Swapping side chains on a nanobody against Coenzyme PQQ synthesis protein D

The target is Coenzyme PQQ synthesis protein D from Lentisphaerota, possibly a single domain of it: MPRHDDSRQSQPAAPVSRRDALRSIPAITPGVTYREDDDGHVLVQVPVPPRRGFLGFFQTAAGTRKVRLDSIGAFVIKQIDGRRCVADIVDAFASQYRSNRREAELCIADFLKSLTQRNIIVIGVR

The starting nanobody, numbered sequentially along its chain: QVQLVESGGSLVQPGGSLRLSCAASGRTFSIFSTGWFRQAPGKEREFVAAIGSFPGDTNYADSAKGRFTLSRDNTKNTVYLQMNSLKPDDTAVYYCAAGFSFFIVSSPSDYQYWGQGTQVTVSS

Every structure and binding effect here, however believable, is computed rather than measured.

What happens if the binder's Phe54 goes to Tyr in CDR2 and Phe102 to Leu in CDR3? Prediction: the candidate ranks lower than the start, and its position on the target is uncertain. Originally, Phe54 rests against the target's Ile72 and Tyr97, while Phe102 nestles among Ile72, Gly73, Phe93 and Phe111. Leucine may fill that hydrophobic patch less well, or tyrosine's hydroxyl may intrude; the pair cannot tell us which.

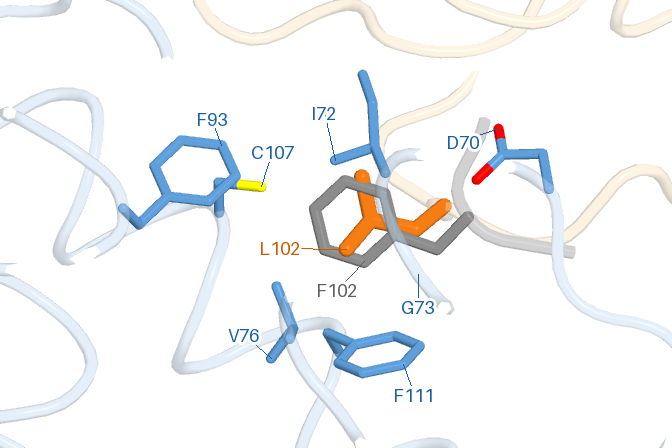
Phe102 to Leu beside the target's Ile72, Gly73, Phe93 and Phe111, with the old side chain gray, the new one orange and target residues blue. Each close-up shows one of several predicted models, with close polar atoms joined by dashes; the text counts only contacts that most of the models share.

How about Phe29 to Val in CDR1, with the binder's Asp110 to Ala in CDR3? Prediction: these swaps are expected to reduce affinity, and no reliable complex emerges. Phe29 lies against the target's Glu103 and Cys107, and Asp110 forms a salt bridge with the target's Arg118. Valine has less reach and alanine has no charge, so either could be responsible.

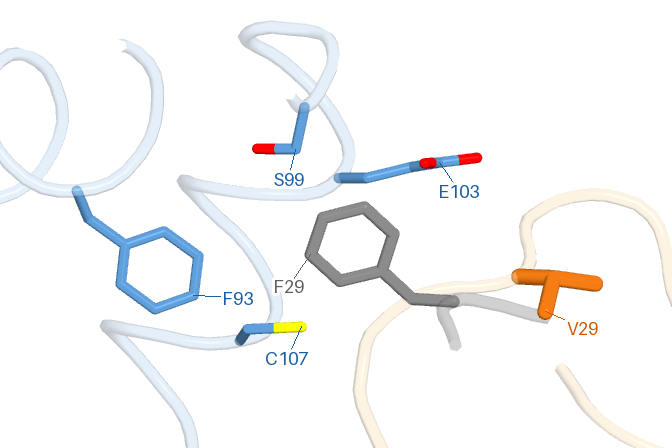
Phe29 to Val, laid onto the earlier design's pose, near the target's Glu103 and Cys107.

And Phe102 to Pro, on its own? Prediction: it ranks lower, with no dependable placement. Besides burying its ring, Phe102 makes a backbone hydrogen bond with the target's Asp70. Proline removes the ring, restricts the backbone and lacks an amide hydrogen, so it plausibly disturbs both the packing and the backbone pairing.

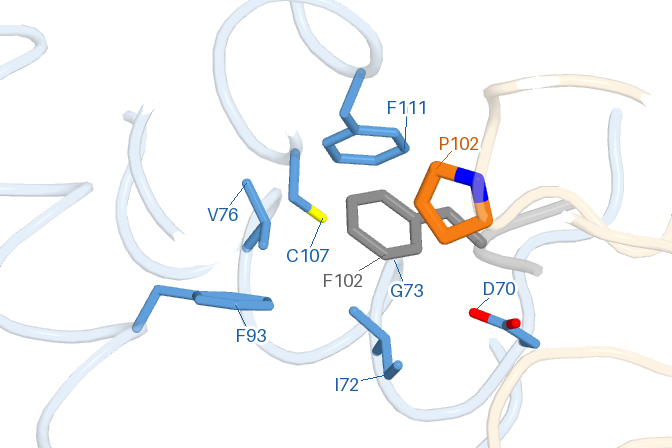
Phe102 to Pro, with the target's Asp70, Ile72, Phe93 and Phe111.

What does Phe29 to Tyr do alongside Phe102 to Ala? Prediction: lower affinity is expected, and the binding arrangement is unresolved. Tyrosine keeps the ring that meets the target's Glu103 and Cys107, but alanine offers only a methyl group to the patch around Ile72 and Phe111. Lost packing is a likely cause, though the tyrosine could contribute.

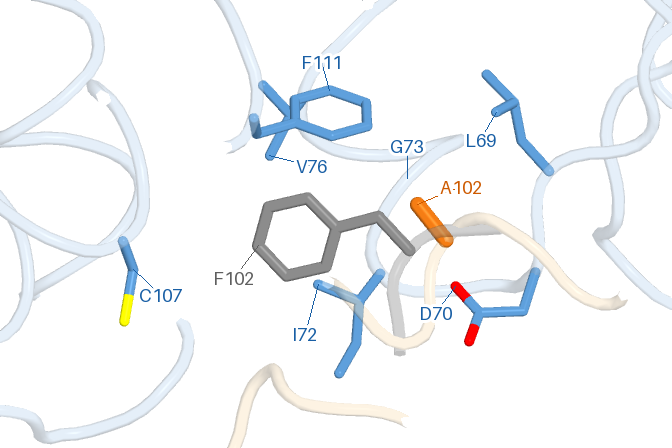
Phe102 to Ala, with the target's Ile72, Gly73 and Phe111.

Suppose Phe29 to Tyr is paired with Phe102 to Leu? Prediction: this candidate also ranks below the start and cannot be placed with confidence. Leucine is bulkier than alanine but lacks a flat face to lay against the target's Phe93 and Phe111. Each candidate so far that gives up Phe102 fares worse, suggesting that the ring matters, although only proline is tested alone. The start remains the running best.

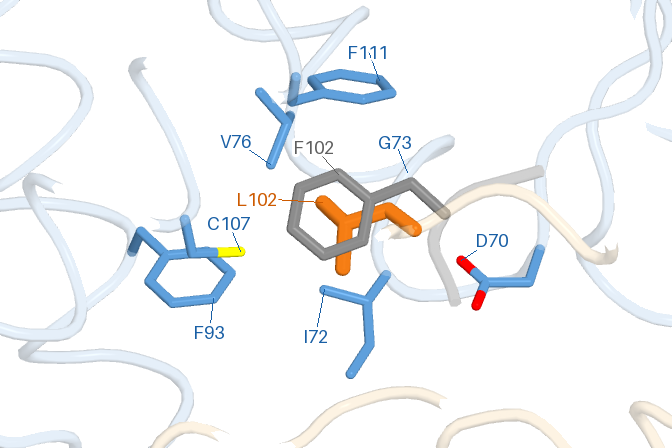
Phe102 to Leu among the target's Ile72, Phe93, Cys107 and Phe111.

What about Ser30 to Arg in CDR1 and Asn59 to Asp in CDR2? Prediction: the pair is expected to enhance affinity, and it becomes the running best. Neither original residue has a consistent contact with the target. Now Arg30 makes a salt bridge with the target's Asp110, on a helix, and Asp59 grazes Arg68, on a strand. Both put a charge near its opposite, which probably helps, but their shares cannot be separated.

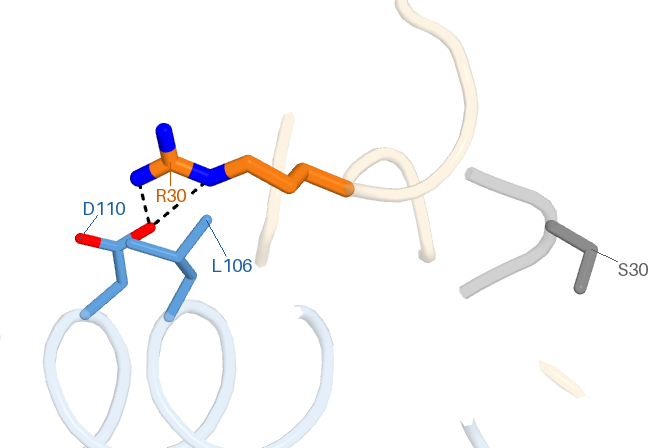
Ser30 to Arg near the target's Leu106 and Asp110, with the old binder laid onto the new pose.

How does the binder's own Asp110 to Ser fare? Prediction: it ranks lower than the running best, and the modelled complex is unreliable. Serine is polar, but short and neutral, so it cannot reproduce the salt bridge to the target's Arg118. Together with the earlier alanine, this suggests that Arg118 favors an acidic partner.

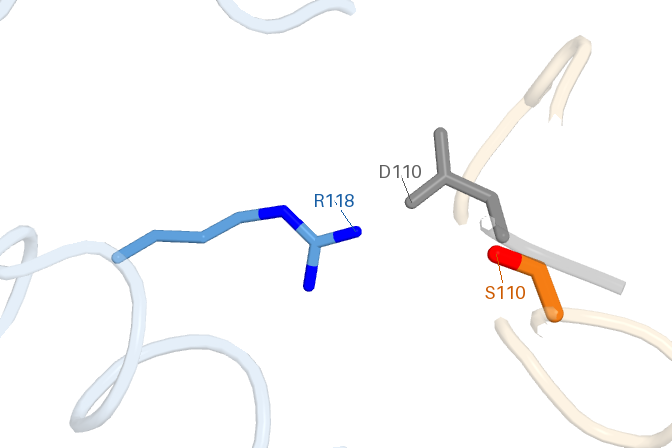
The binder's Asp110 to Ser, with the target's Arg118.

What follows from Ser101 to Ala in CDR3? Prediction: the candidate ranks higher, and the swap is carried forward. Ser101 has no lasting contact, and Ala101 only brushes the target's Phe111. Shedding a hydroxyl beside a hydrophobic patch may be favorable, but so faint a contact leaves the gain largely unexplained.

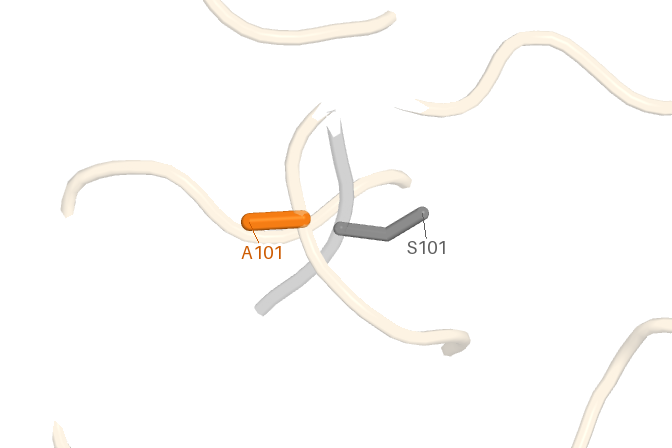
Ser101 to Ala, with no target residue near enough to be drawn.

Where does Asp57 to Thr, in CDR2, leave us? Prediction: far below the running best, without a trustworthy pose. Asp57 sits close to the target's Asp70, a pairing of like charges. Yet it also hydrogen bonds to the target's His41 and Ser71, including the Ser71 backbone. Threonine would remove the repulsion but is probably too short to keep that network, which appears to matter more.

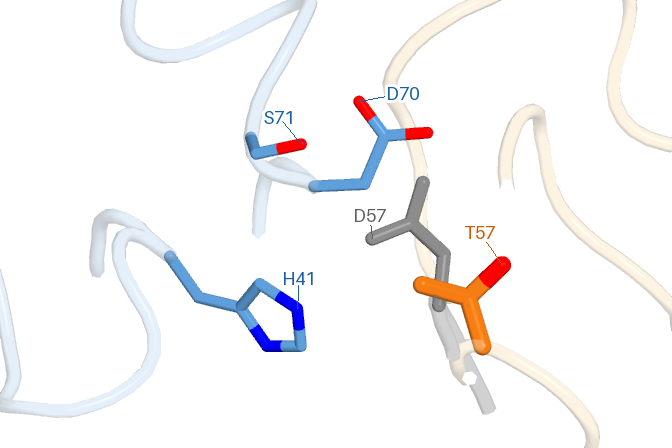
Asp57 to Thr, with the target's His41, Asp70 and Ser71.

What if CDR2 takes Ser53 to Met and Thr58 to Glu? Prediction: affinity is expected to fall sharply. Ser53 hydrogen bonds to the target's Asp70, through its backbone as well as its side chain, and leans on Ile72; methionine keeps only the Ile72 contact. Thr58 skims the target's His41, while Glu58 finds no regular partner. The binder's Asp57 also loses its bond to the Ser71 backbone, though Ile104 gains packing on the target's Leu69. A disrupted polar network is the likely cost, with neither swap tested alone.

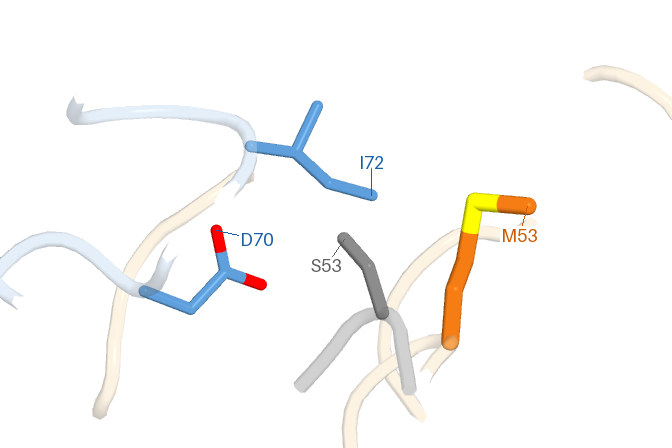
Ser53 to Met, with the target's Asp70 and Ile72.

And Ile104 to Leu, in CDR3? Prediction: this candidate ranks far higher and takes over as the running best. Both residues pack against the target's His41 and Asp70 and make a backbone hydrogen bond with Arg68. Leucine also packs against Arg68, which isoleucine does not do in the preceding best. Branching farther from the backbone may fit this strand better, though the small change in contacts hardly explains so large a gain.

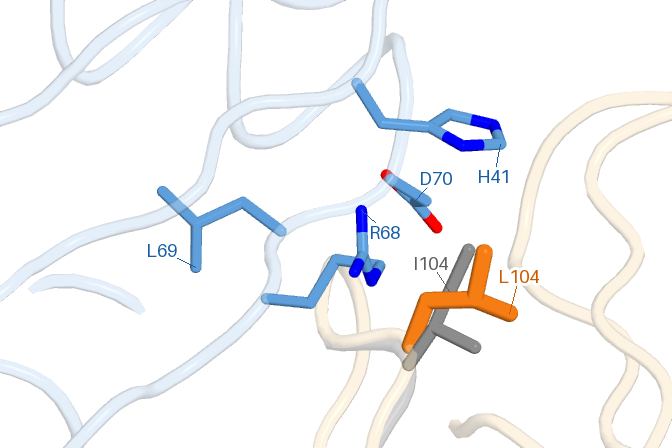
Ile104 to Leu, with the target's His41, Arg68, Leu69 and Asp70.

What comes of Phe100 to Arg with Val105 to Asp, both in CDR3? Prediction: enhanced affinity is expected, and both swaps are kept. Phe100 rests on the target's Ser114, whereas Arg100 only lightly meets Ser114, Gln117 and Arg118. Val105 just reaches the target's Val67 and Arg68, whereas Asp105 forms a salt bridge with Arg118. The binder's Asp110 loses its own bridge to that arginine, so the acidic partner is replaced. The new pairing may be better placed, but neither swap can take the credit alone.

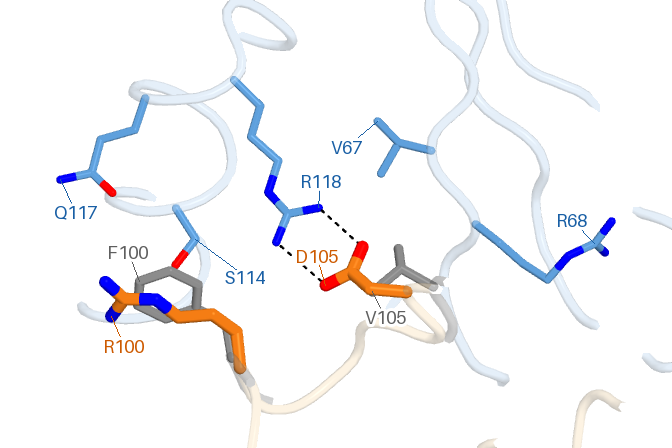
Phe100 to Arg and Val105 to Asp, with the target's Val67, Arg68, Ser114, Gln117 and Arg118.

Consider Phe103 to Gly, in CDR3: what would you expect? Prediction: it ranks lower. Phe103 lies between the target's strand residues Val67 and Leu69 and its helix residues Phe111, Ser114, Leu115 and Arg118. Glycine makes only glancing contact with Arg68, Leu69 and Asp70. The binder's Arg30 trades the target's Asp110 for Glu103, and Phe102 loses contact with the target's Cys107. Ile31 and Arg100 gain packing, but apparently too little to offset the emptied pocket.

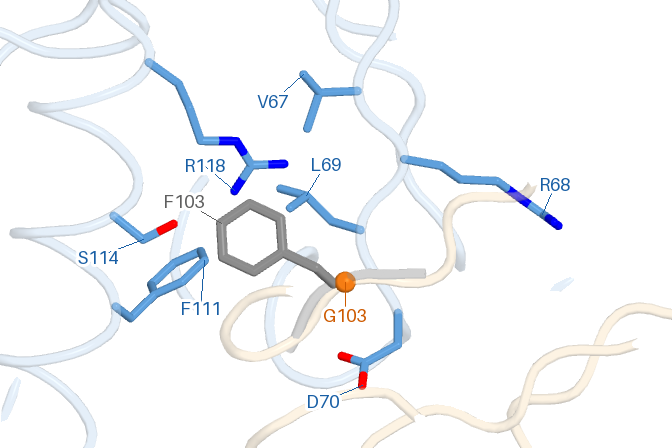
Phe103 to Gly, with the target's Val67, Leu69, Phe111, Ser114 and Arg118.

What about Phe103 to Val together with Leu104 to Lys? Prediction: a large drop in affinity is expected, with no credible docked structure. Valine probably underfills the pocket by the target's Leu69 and Phe111, and lysine brings a positive charge to where Leu104 packs against the target's Arg68. Either could hurt, and their effects are not separated.

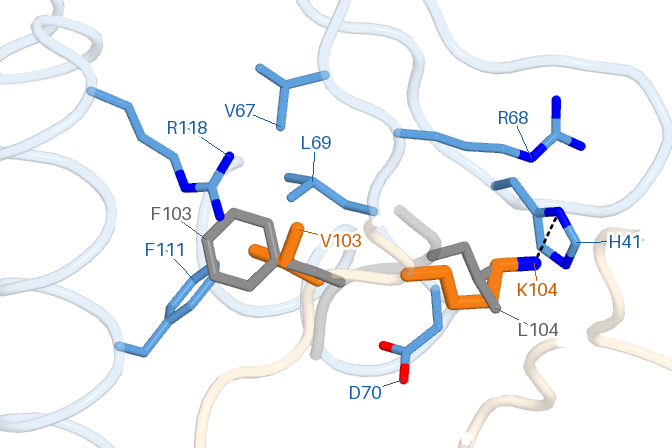
Phe103 to Val and Leu104 to Lys, with the target's His41, Arg68, Leu69 and Phe111.

How does Phe103 to Ser compare? Prediction: the candidate ranks below the running best. In place of the ring's broad packing, serine has only light contact with the target's Arg68, Leu69, Asp70 and Arg118. The binder's Ile31, Arg100 and Ala101 gain packing, but Arg30 loses its bridge to the target's Asp110. As with glycine and valine, a small side chain seems unable to fill this pocket.

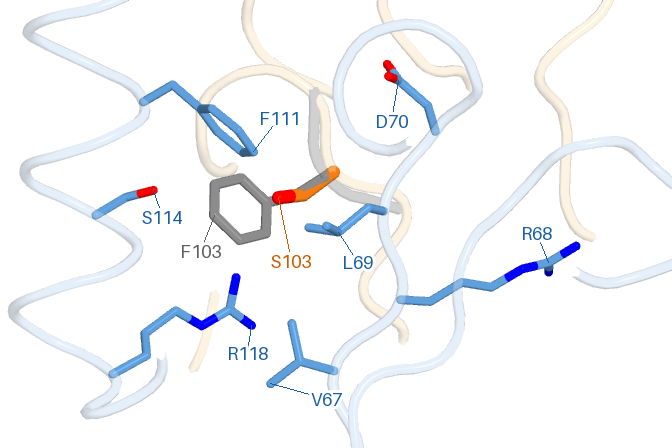
Phe103 to Ser, with the target's Leu69, Asp70, Phe111 and Arg118.

The overall best carries Ser30 to Arg, Asn59 to Asp, Phe100 to Arg, Ser101 to Ala, Ile104 to Leu and Val105 to Asp. It ranks far higher than the start, with a confidently predicted interface: QVQLVESGGSLVQPGGSLRLSCAASGRTFRIFSTGWFRQAPGKEREFVAAIGSFPGDTDYADSAKGRFTLSRDNTKNTVYLQMNSLKPDDTAVYYCAAGRAFFLDSSPSDYQYWGQGTQVTVSS

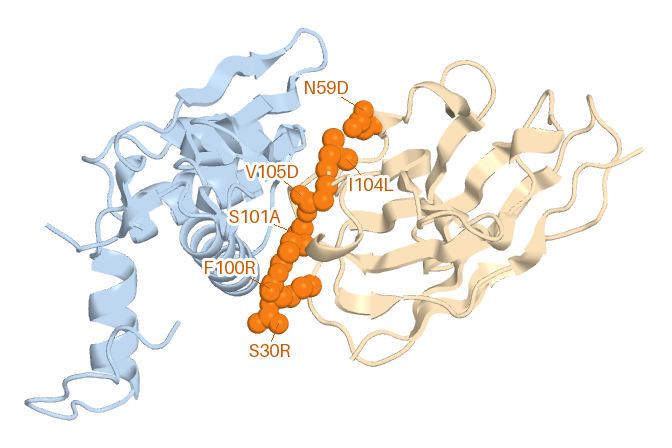
The whole final complex, with the target pale blue, the binder pale orange and side chains that differ from the start as orange spheres.

So what does this target want? The predictions favor a hydrophobic core in the binder's CDR3: Phe102 against the target's Ile72, Phe93 and Phe111, Phe103 between Leu69 and Leu115, and Leu104 along His41 and Arg68. Backbone hydrogen bonds to the target's Asp70 and Arg68 hold this stretch, and alanine is preferred to serine just before it, at 101.

Around that core, they favor the binder's Ser53 and Asp57 for hydrogen bonding to the target's His41, Asp70 and Ser71, with Phe54 resting on Ile72. They also favor matched charges: in the best design, the binder's Arg30, Asp59 and Asp105 form salt bridges with the target's Asp110, Arg68 and Arg118, respectively, though none of those swaps is tested alone. They argue against shrinking Phe102 or Phe103, disturbing the CDR2 hydrogen bonds, even to relieve a like-charge pairing, and leaving the target's Arg118 without an acidic partner.